Target, a phage baseplate plug family protein from Vibrio harveyi: MIQRIPIEVLPNQSLEVLLGGRRYSLSIKCIGDSMAITIVRDDVTIIEGLIIPANEPLIPYKYLEDGNFVMRSDGDEIPYYENFGSSVRLLWVSQDELEQVRGSN

Starting binder, a nanobody: QVQLVESGGGLAQAGGSLRLSCAASGRTFSIKAMAWFRQPPGKEREFVAAGLTDRPISYYADSVKGRFTISRDNAKNTVYLQMNSLKPEDTAVYYCAAGRREKPYRVSYYDYWGQGTQVTVSS

The predicted pose of the binder on its target:
Amino acid sequence: MIQRIPIEVLPNQSLEVLLGGRRYSLSIKCIGDSMAITIVRDDVTIIEGLIIPANEPLIPYKYLEDGNFVMRSDGDEIPYYENFGSSVRLLWVSQDELEQVRGSN
Amino acid sequence: QVQLVESGGGLAQAGGSLRLSCAASGRTFSIKAMAWFRQPPGKEREFVAAGLTDRPISYYADSVKGRFTISRDNAKNTVYLQMNSLKPEDTAVYYCAAGRREKPYRVSYYDYWGQGTQVTVSS
Repeated sequence: MIQRIPIEVLPNQSLEVLLGGRRYSLSIKCIGDSMAITIVRDDVTIIEGLIIPANEPLIPYKYLEDGNFVMRSDGDEIPYYENFGSSVRLLWVSQDELEQVRGSN
Repeated sequence: QVQLVESGGGLAQAGGSLRLSCAASGRTFSIKAMAWFRQPPGKEREFVAAGLTDRPISYYADSVKGRFTISRDNAKNTVYLQMNSLKPEDTAVYYCAAGRREKPYRVSYYDYWGQGTQVTVSS
């Protein structure tokens, strides 16, 4: 399963969302010309202040992965808040979907 | 055609808690987001928190993140704001708002408003 998470065209925003039976708190902030994200899952900080890469899983620790997030960016452009909701979109990908994609090779 | 009634405001001490309620009535099926805004003394109305009707997603202003929690009881068409670790700067009239779009943050996104409930936090 892949879900798009609605985010606004704002340099700083915070949201909470239920995904895959887990409660996530996401904080997205603008730092210079980049965006950073903090991810808290069930009150445990998983990622703090990560500079958001284009089109890569945001949680790099595979042993803690239970679904993941991707900031999908057309043309691999660096994610920036002015493009949220258009060329840049936040996606959540279920663990089943991740394993299917990775195992299909 | 939607009426919003806030309750639960009052006086609290710094570090204390309050829980606000907002009951919606009327043509509530069209509501896509419900939110809390506040107007501190001498300031403009500012965003506090919002929740989407059809998805389990809520949004928070940085000033209240981690201290306030928005929740909803769909059976009662009621939204709540649990306010913990209150600070004197949380003193404001708190307004409930409802909108027909899944858009948080801006006052202009909301079509229906309650009359407000006063929250006062003393040091």

The site centres on the target strand from S14 to L18, which pairs backbone to backbone with the binder's P56, S58 and Y60, in and just after CDR2. CDR2 side chains rest on target P6, L15 and V17, while CDR3 meets the loop carrying E8 and L10. Numbering is sequential along each chain and follows no antibody scheme.

All structures and outcomes here come from computation, with no experimental measurement. Each trial swaps binder residues in the parent, the best design so far.

In CDR2, Y59 hydrogen-bonds to the backbone of target P6 and lies against L15. Is binding better after Y59H, or not?

Prediction: Not. It's far worse, and the parent stays. The variant has no reliable placement on the target. Histidine's shorter side chain probably cannot supply tyrosine's reach and packing together.

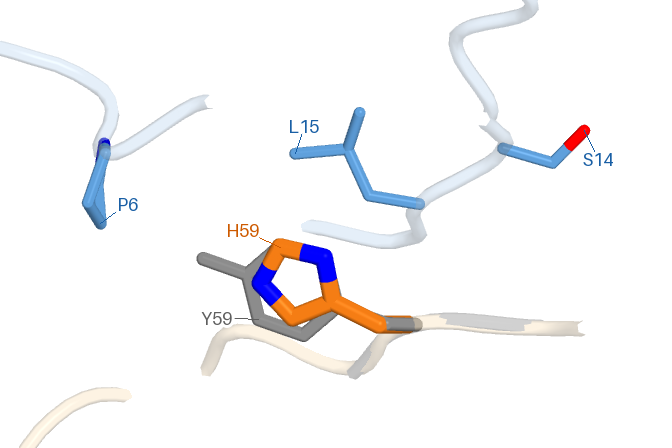
Y59H beside target P6, S14 and L15, with the old side chain gray, the new one orange and target residues blue. The close-ups each come from a single predicted structure, whose polar contacts are dashed; the text counts only contacts that most of the models share.

R55, also in CDR2, hydrogen-bonds to the backbone of target R4 and touches P6. Can you tell me whether R55F improves affinity?

Prediction: Yes, affinity improves, and this becomes the parent. F55 settles against target Q3, I5, P6 and V17. This largely nonpolar patch may suit an uncharged residue, and removing a positive charge near target R4 may also help.

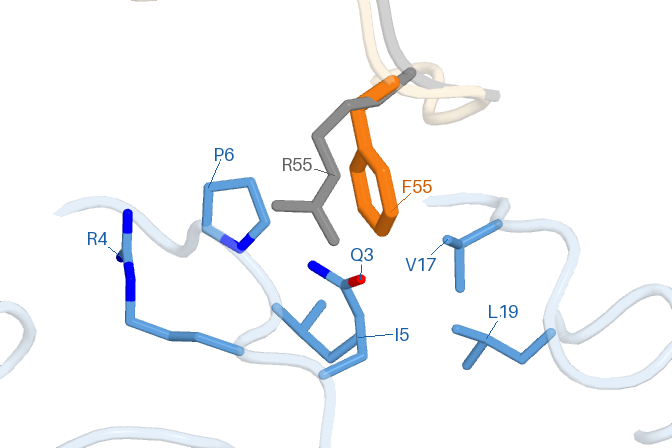
R55F among target Q3, R4, I5, P6, V17 and L19.

Next door, P56 touches target L18 and shares a backbone hydrogen bond with it. How would you characterise the outcome of P56W?

Prediction: Improved binding, so W56 is kept. Yet it only grazes target V17. Binder L52, F55 and I57 gain contacts with target P6, L19 and I5 respectively, while F55 and I57 leave P6 and binder D62 loses its bond to target S14. The benefit may come from the loop resettling once proline is gone.

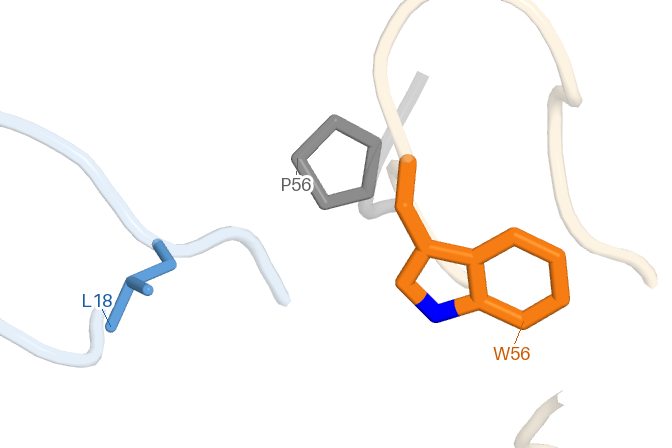
P56W beside target L18.

F55 now rests on target Q3, V17 and L19, while Y59 bonds to the P6 backbone and touches P6 and L15. Can F55Y+Y59F out-bind the parent?

Prediction: No, it falls far short, and neither swap is kept. No dependable bound arrangement emerges. Losing the hydroxyl of Y59 is a plausible cause, but the hydroxyl added at 55 could also be responsible.

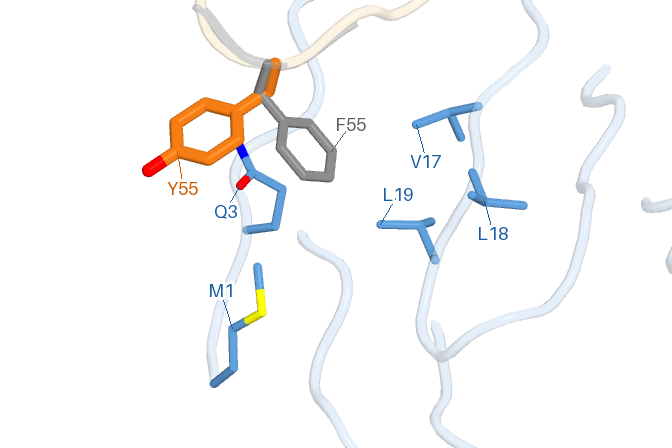
F55Y, overlaid on the earlier design's pose, near target M1, Q3, V17, L18 and L19.

Take F55 alone, with its ring on target Q3, V17 and L19. Is binding better after F55V, or not?

Prediction: Not. It's worse, so F55 stays. Valine reaches only Q3. The lost contacts need not be the cause, since valine also branches close to the backbone and may favor a different loop shape.

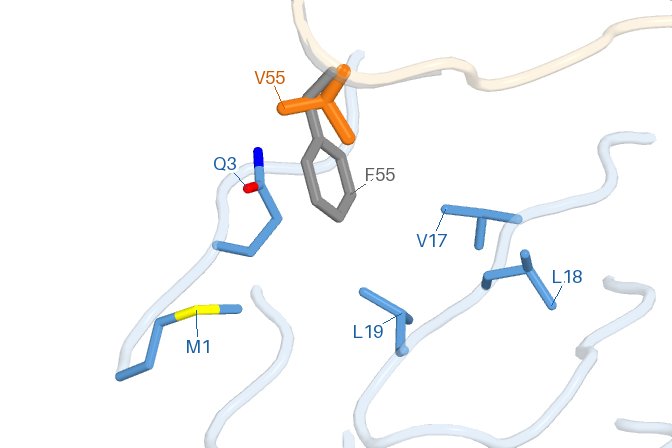
F55V near target M1, Q3, V17, L18 and L19.

In CDR3, Y105 touches target E8, L10 and Q13 and bonds to the S14 backbone, while V107 has no lasting target contact. Would you say Y105H+V107P improves affinity?

Prediction: Yes, affinity improves, and both swaps enter the parent. H105 lies against E8 and L10 and hydrogen-bonds to E8 through both backbone and side chain. P107 makes no steady contact. Histidine may suit the acidic E8, and proline may stiffen the loop, but their contributions cannot be separated.

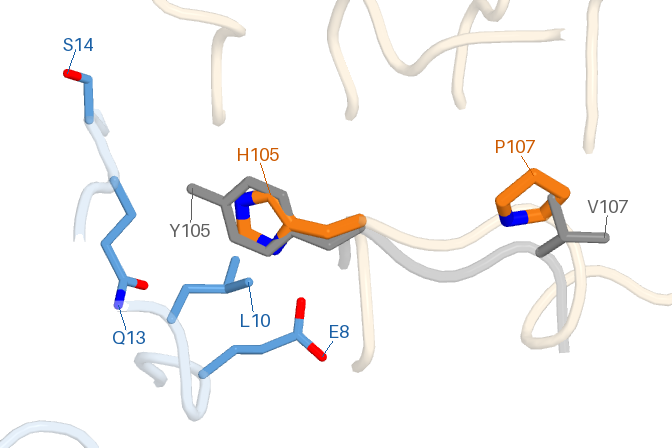
Y105H+V107P with target E8, L10, Q13 and S14.

In this parent, Y59 still bonds to the backbone of target P6 and leans on L15. What is the binding outcome of Y59N?

Prediction: Severely impaired binding, and the parent stands. The complex cannot be modelled with confidence. Asparagine can donate a hydrogen bond, but it is probably too short to make this one, and it offers L15 little nonpolar surface.

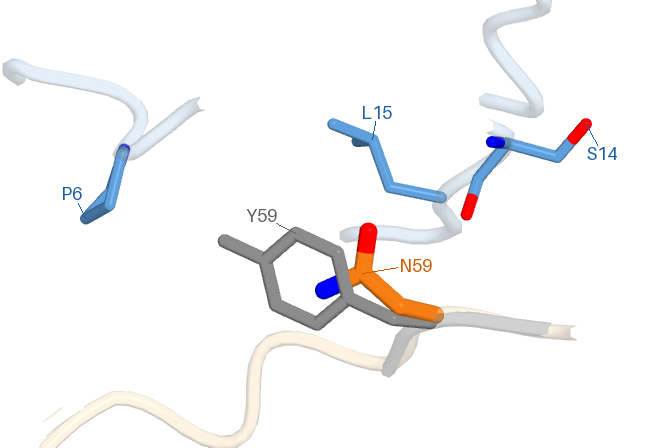
Y59N, overlaid on the earlier design's pose, beside target P6, S14 and L15.

S58 sits in the paired stretch of CDR2, holding the backbone of target E16 through its own backbone and its hydroxyl. Can S58I out-bind the parent?

Prediction: No, it falls far short, and S58 remains. There is no trustworthy pose to inspect. Isoleucine removes the hydroxyl and adds branched bulk, which may crowd the place where the backbones meet.

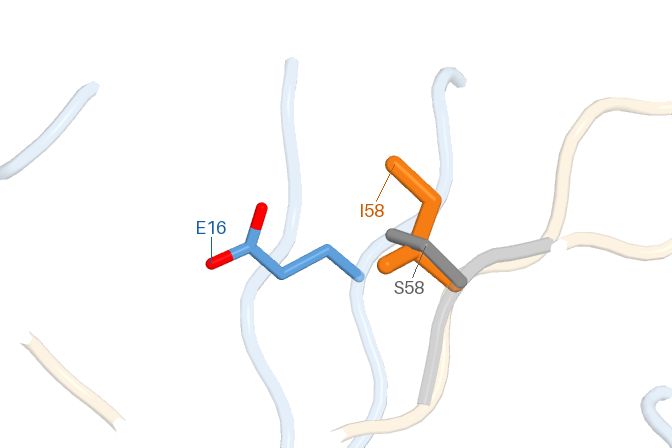
S58I beside target E16.

Return to Y59, with its bond to the target's P6 backbone and its contact with L15. Is binding better after Y59R, or not?

Prediction: Not. It's much worse, and the swap is dropped. The binder finds no convincing position. Arginine has length and hydrogen-bond donors, but a flexible, charged chain seems a poor substitute for a flat ring against leucine.

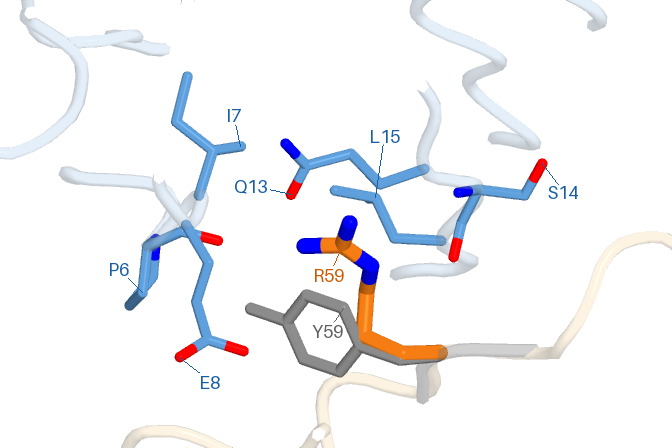
Y59R, overlaid on the earlier design's pose, among target P6, I7, E8, Q13, S14 and L15.

P104 in CDR3 rests against target E8. Could you tell me whether P104K improves affinity?

Prediction: No, affinity drops sharply, and the parent is retained. Lysine near glutamate might suggest a salt bridge, but no reliable complex supports one. Another positive charge beside binder K103 may disturb the loop, though there are no contacts to confirm this.

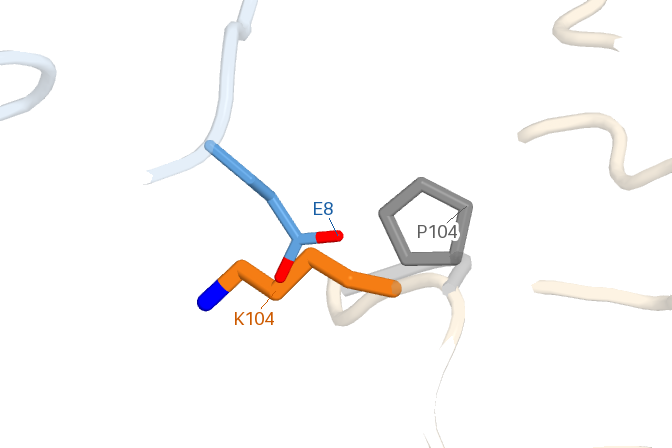
P104K, overlaid on the earlier design's pose, beside target E8.

In CDR2, I57 nestles among target I5, L15 and V17, and S58 bonds to the E16 backbone. How would you characterise binding after I57T+S58Q?

Prediction: Greatly impaired binding, so both swaps are discarded. The binder's placement is uncertain. Threonine brings polarity to a hydrophobic patch, and glutamine brings length to the strand pairing. Either change, or both, could do the damage.

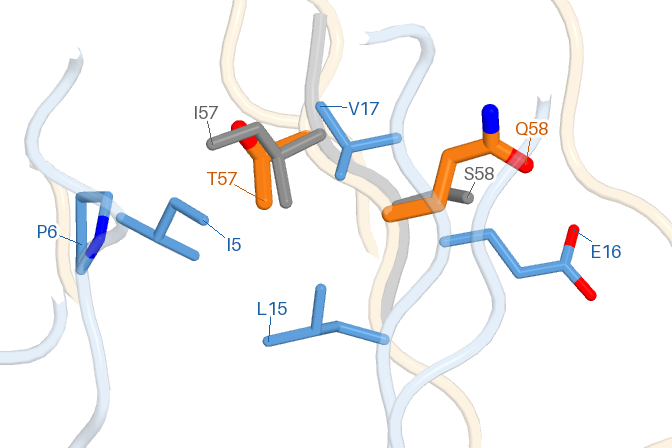
I57T+S58Q, overlaid on the earlier design's pose, with target I5, P6, L15, E16 and V17.

S58 uses its hydroxyl to bond to the backbone of target E16, and threonine also carries a hydroxyl. Can S58T out-bind the parent?

Prediction: No, it falls far short, and serine stays. No credible pose results. As with isoleucine, branching next to the backbone seems poorly tolerated, which suggests that serine's small size matters here.

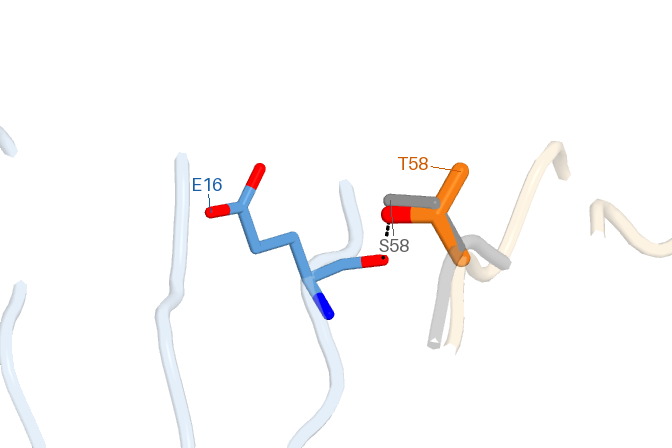
S58T beside target E16.

F55 continues to cover target Q3, V17 and L19. Is binding better after F55P, or not?

Prediction: Not better; about unchanged, so the parent keeps F55. Proline only brushes Q3, and binder I57 loses touch with target I5. The contacts do not explain why proline ties where valine loses. Loop shape may count for as much as side-chain contact at this position.

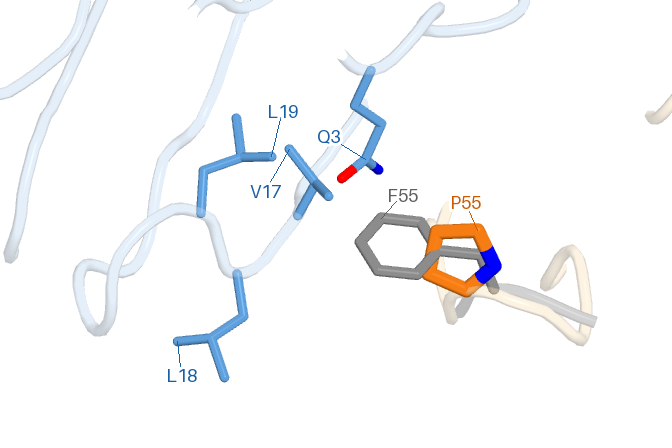
F55P near target Q3, V17, L18 and L19.

L52 in CDR2 touches target P6, while F55 lies on Q3, V17 and L19. Would you expect L52E+F55P to improve affinity?

Prediction: No, affinity drops steeply, and the parent stands. The variant cannot be placed with any assurance. Since F55P alone is roughly neutral in this parent, suspicion falls on L52E, by itself or in combination. A carboxylate is probably ill suited to the nonpolar ring of P6.

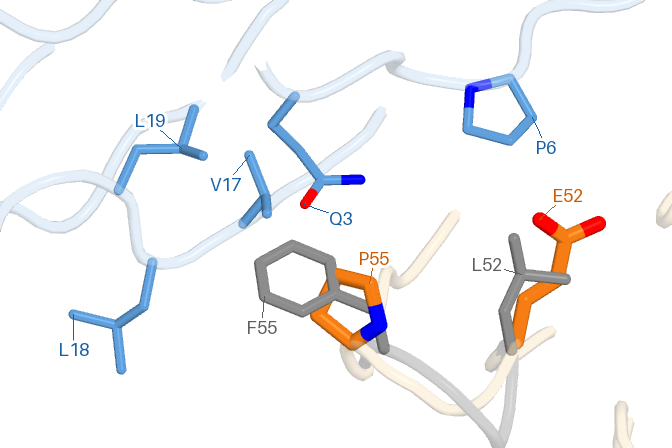
L52E+F55P, overlaid on the earlier design's pose, with target Q3, P6, V17, L18 and L19.

Back in CDR3, P104 still sits against target E8. What is the binding outcome of P104I?

Prediction: Improved binding, and I104 is carried forward. It keeps the E8 contact and adds a hydrogen bond to E8 from its backbone. Binder E102 now touches target P6, H105 trades packing against E8 for Q13, and binder Y109 loses a bond to E8. Replacing proline frees a backbone NH, but lysine does that too, so an uncharged, branched side chain probably matters as well.

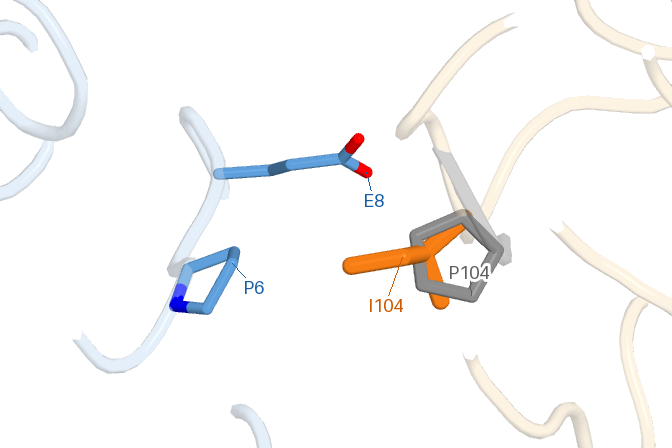
P104I beside target P6 and E8.

Y59 lies against target P6 and L15, with its hydrogen bond to the P6 backbone intact. Can Y59S out-bind the parent?

Prediction: No, it falls far short, and tyrosine stays. No well-defined complex appears. Serine keeps a hydroxyl, but presumably cannot deliver it to P6 or cover L15 without the ring.

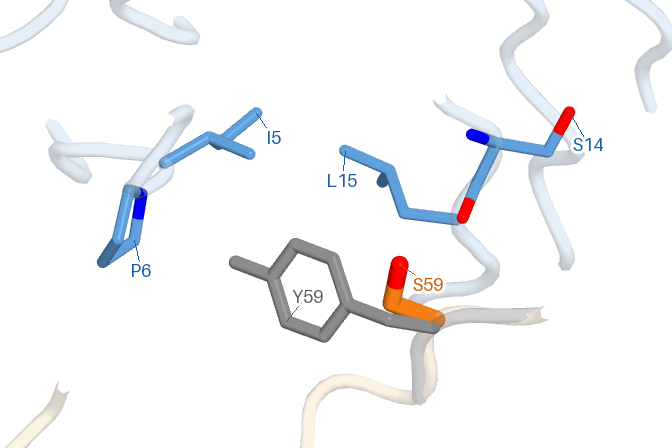
Y59S, overlaid on the earlier design's pose, near target I5, P6, S14 and L15.

The best design carries R55F+P56W+P104I+Y105H+V107P. Its interface is modelled with confidence, and it is predicted to bind far better than the start.

Final sequence: QVQLVESGGGLAQAGGSLRLSCAASGRTFSIKAMAWFRQPPGKEREFVAAGLTDFWISYYADSVKGRFTISRDNAKNTVYLQMNSLKPEDTAVYYCAAGRREKIHRPSYYDYWGQGTQVTVSS

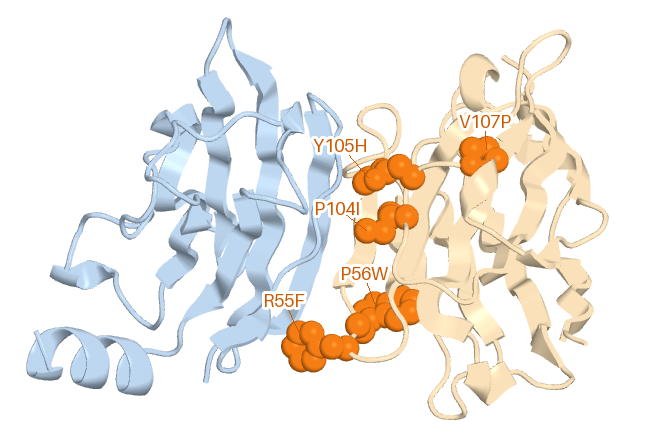
The whole final complex, with the target pale blue, the binder pale orange and side chains that differ from the start as orange spheres.

So what does this target want from a binder? The predictions favor backbone pairing of binder S58 and Y60 with target E16 and S14, with framework K65 also bonding to S14. They favor a small serine at 58 and a tyrosine at 59, whose ring and hydroxyl together serve target L15 and P6. Around this core, nonpolar L52 covers target P6, and I57 covers I5, L15 and V17. At binder position 55, phenylalanine and proline do about equally well, and tryptophan at 56 appears to help indirectly.

In CDR3, the predictions favor hydrogen bonds to target E8 from I104 and H105, the latter tested only together with P107, while binder E102 forms a salt bridge with target R4. They argue against replacing Y59, enlarging S58, placing arginine or valine at 55 or lysine at 104, and probably against a negative charge at 52.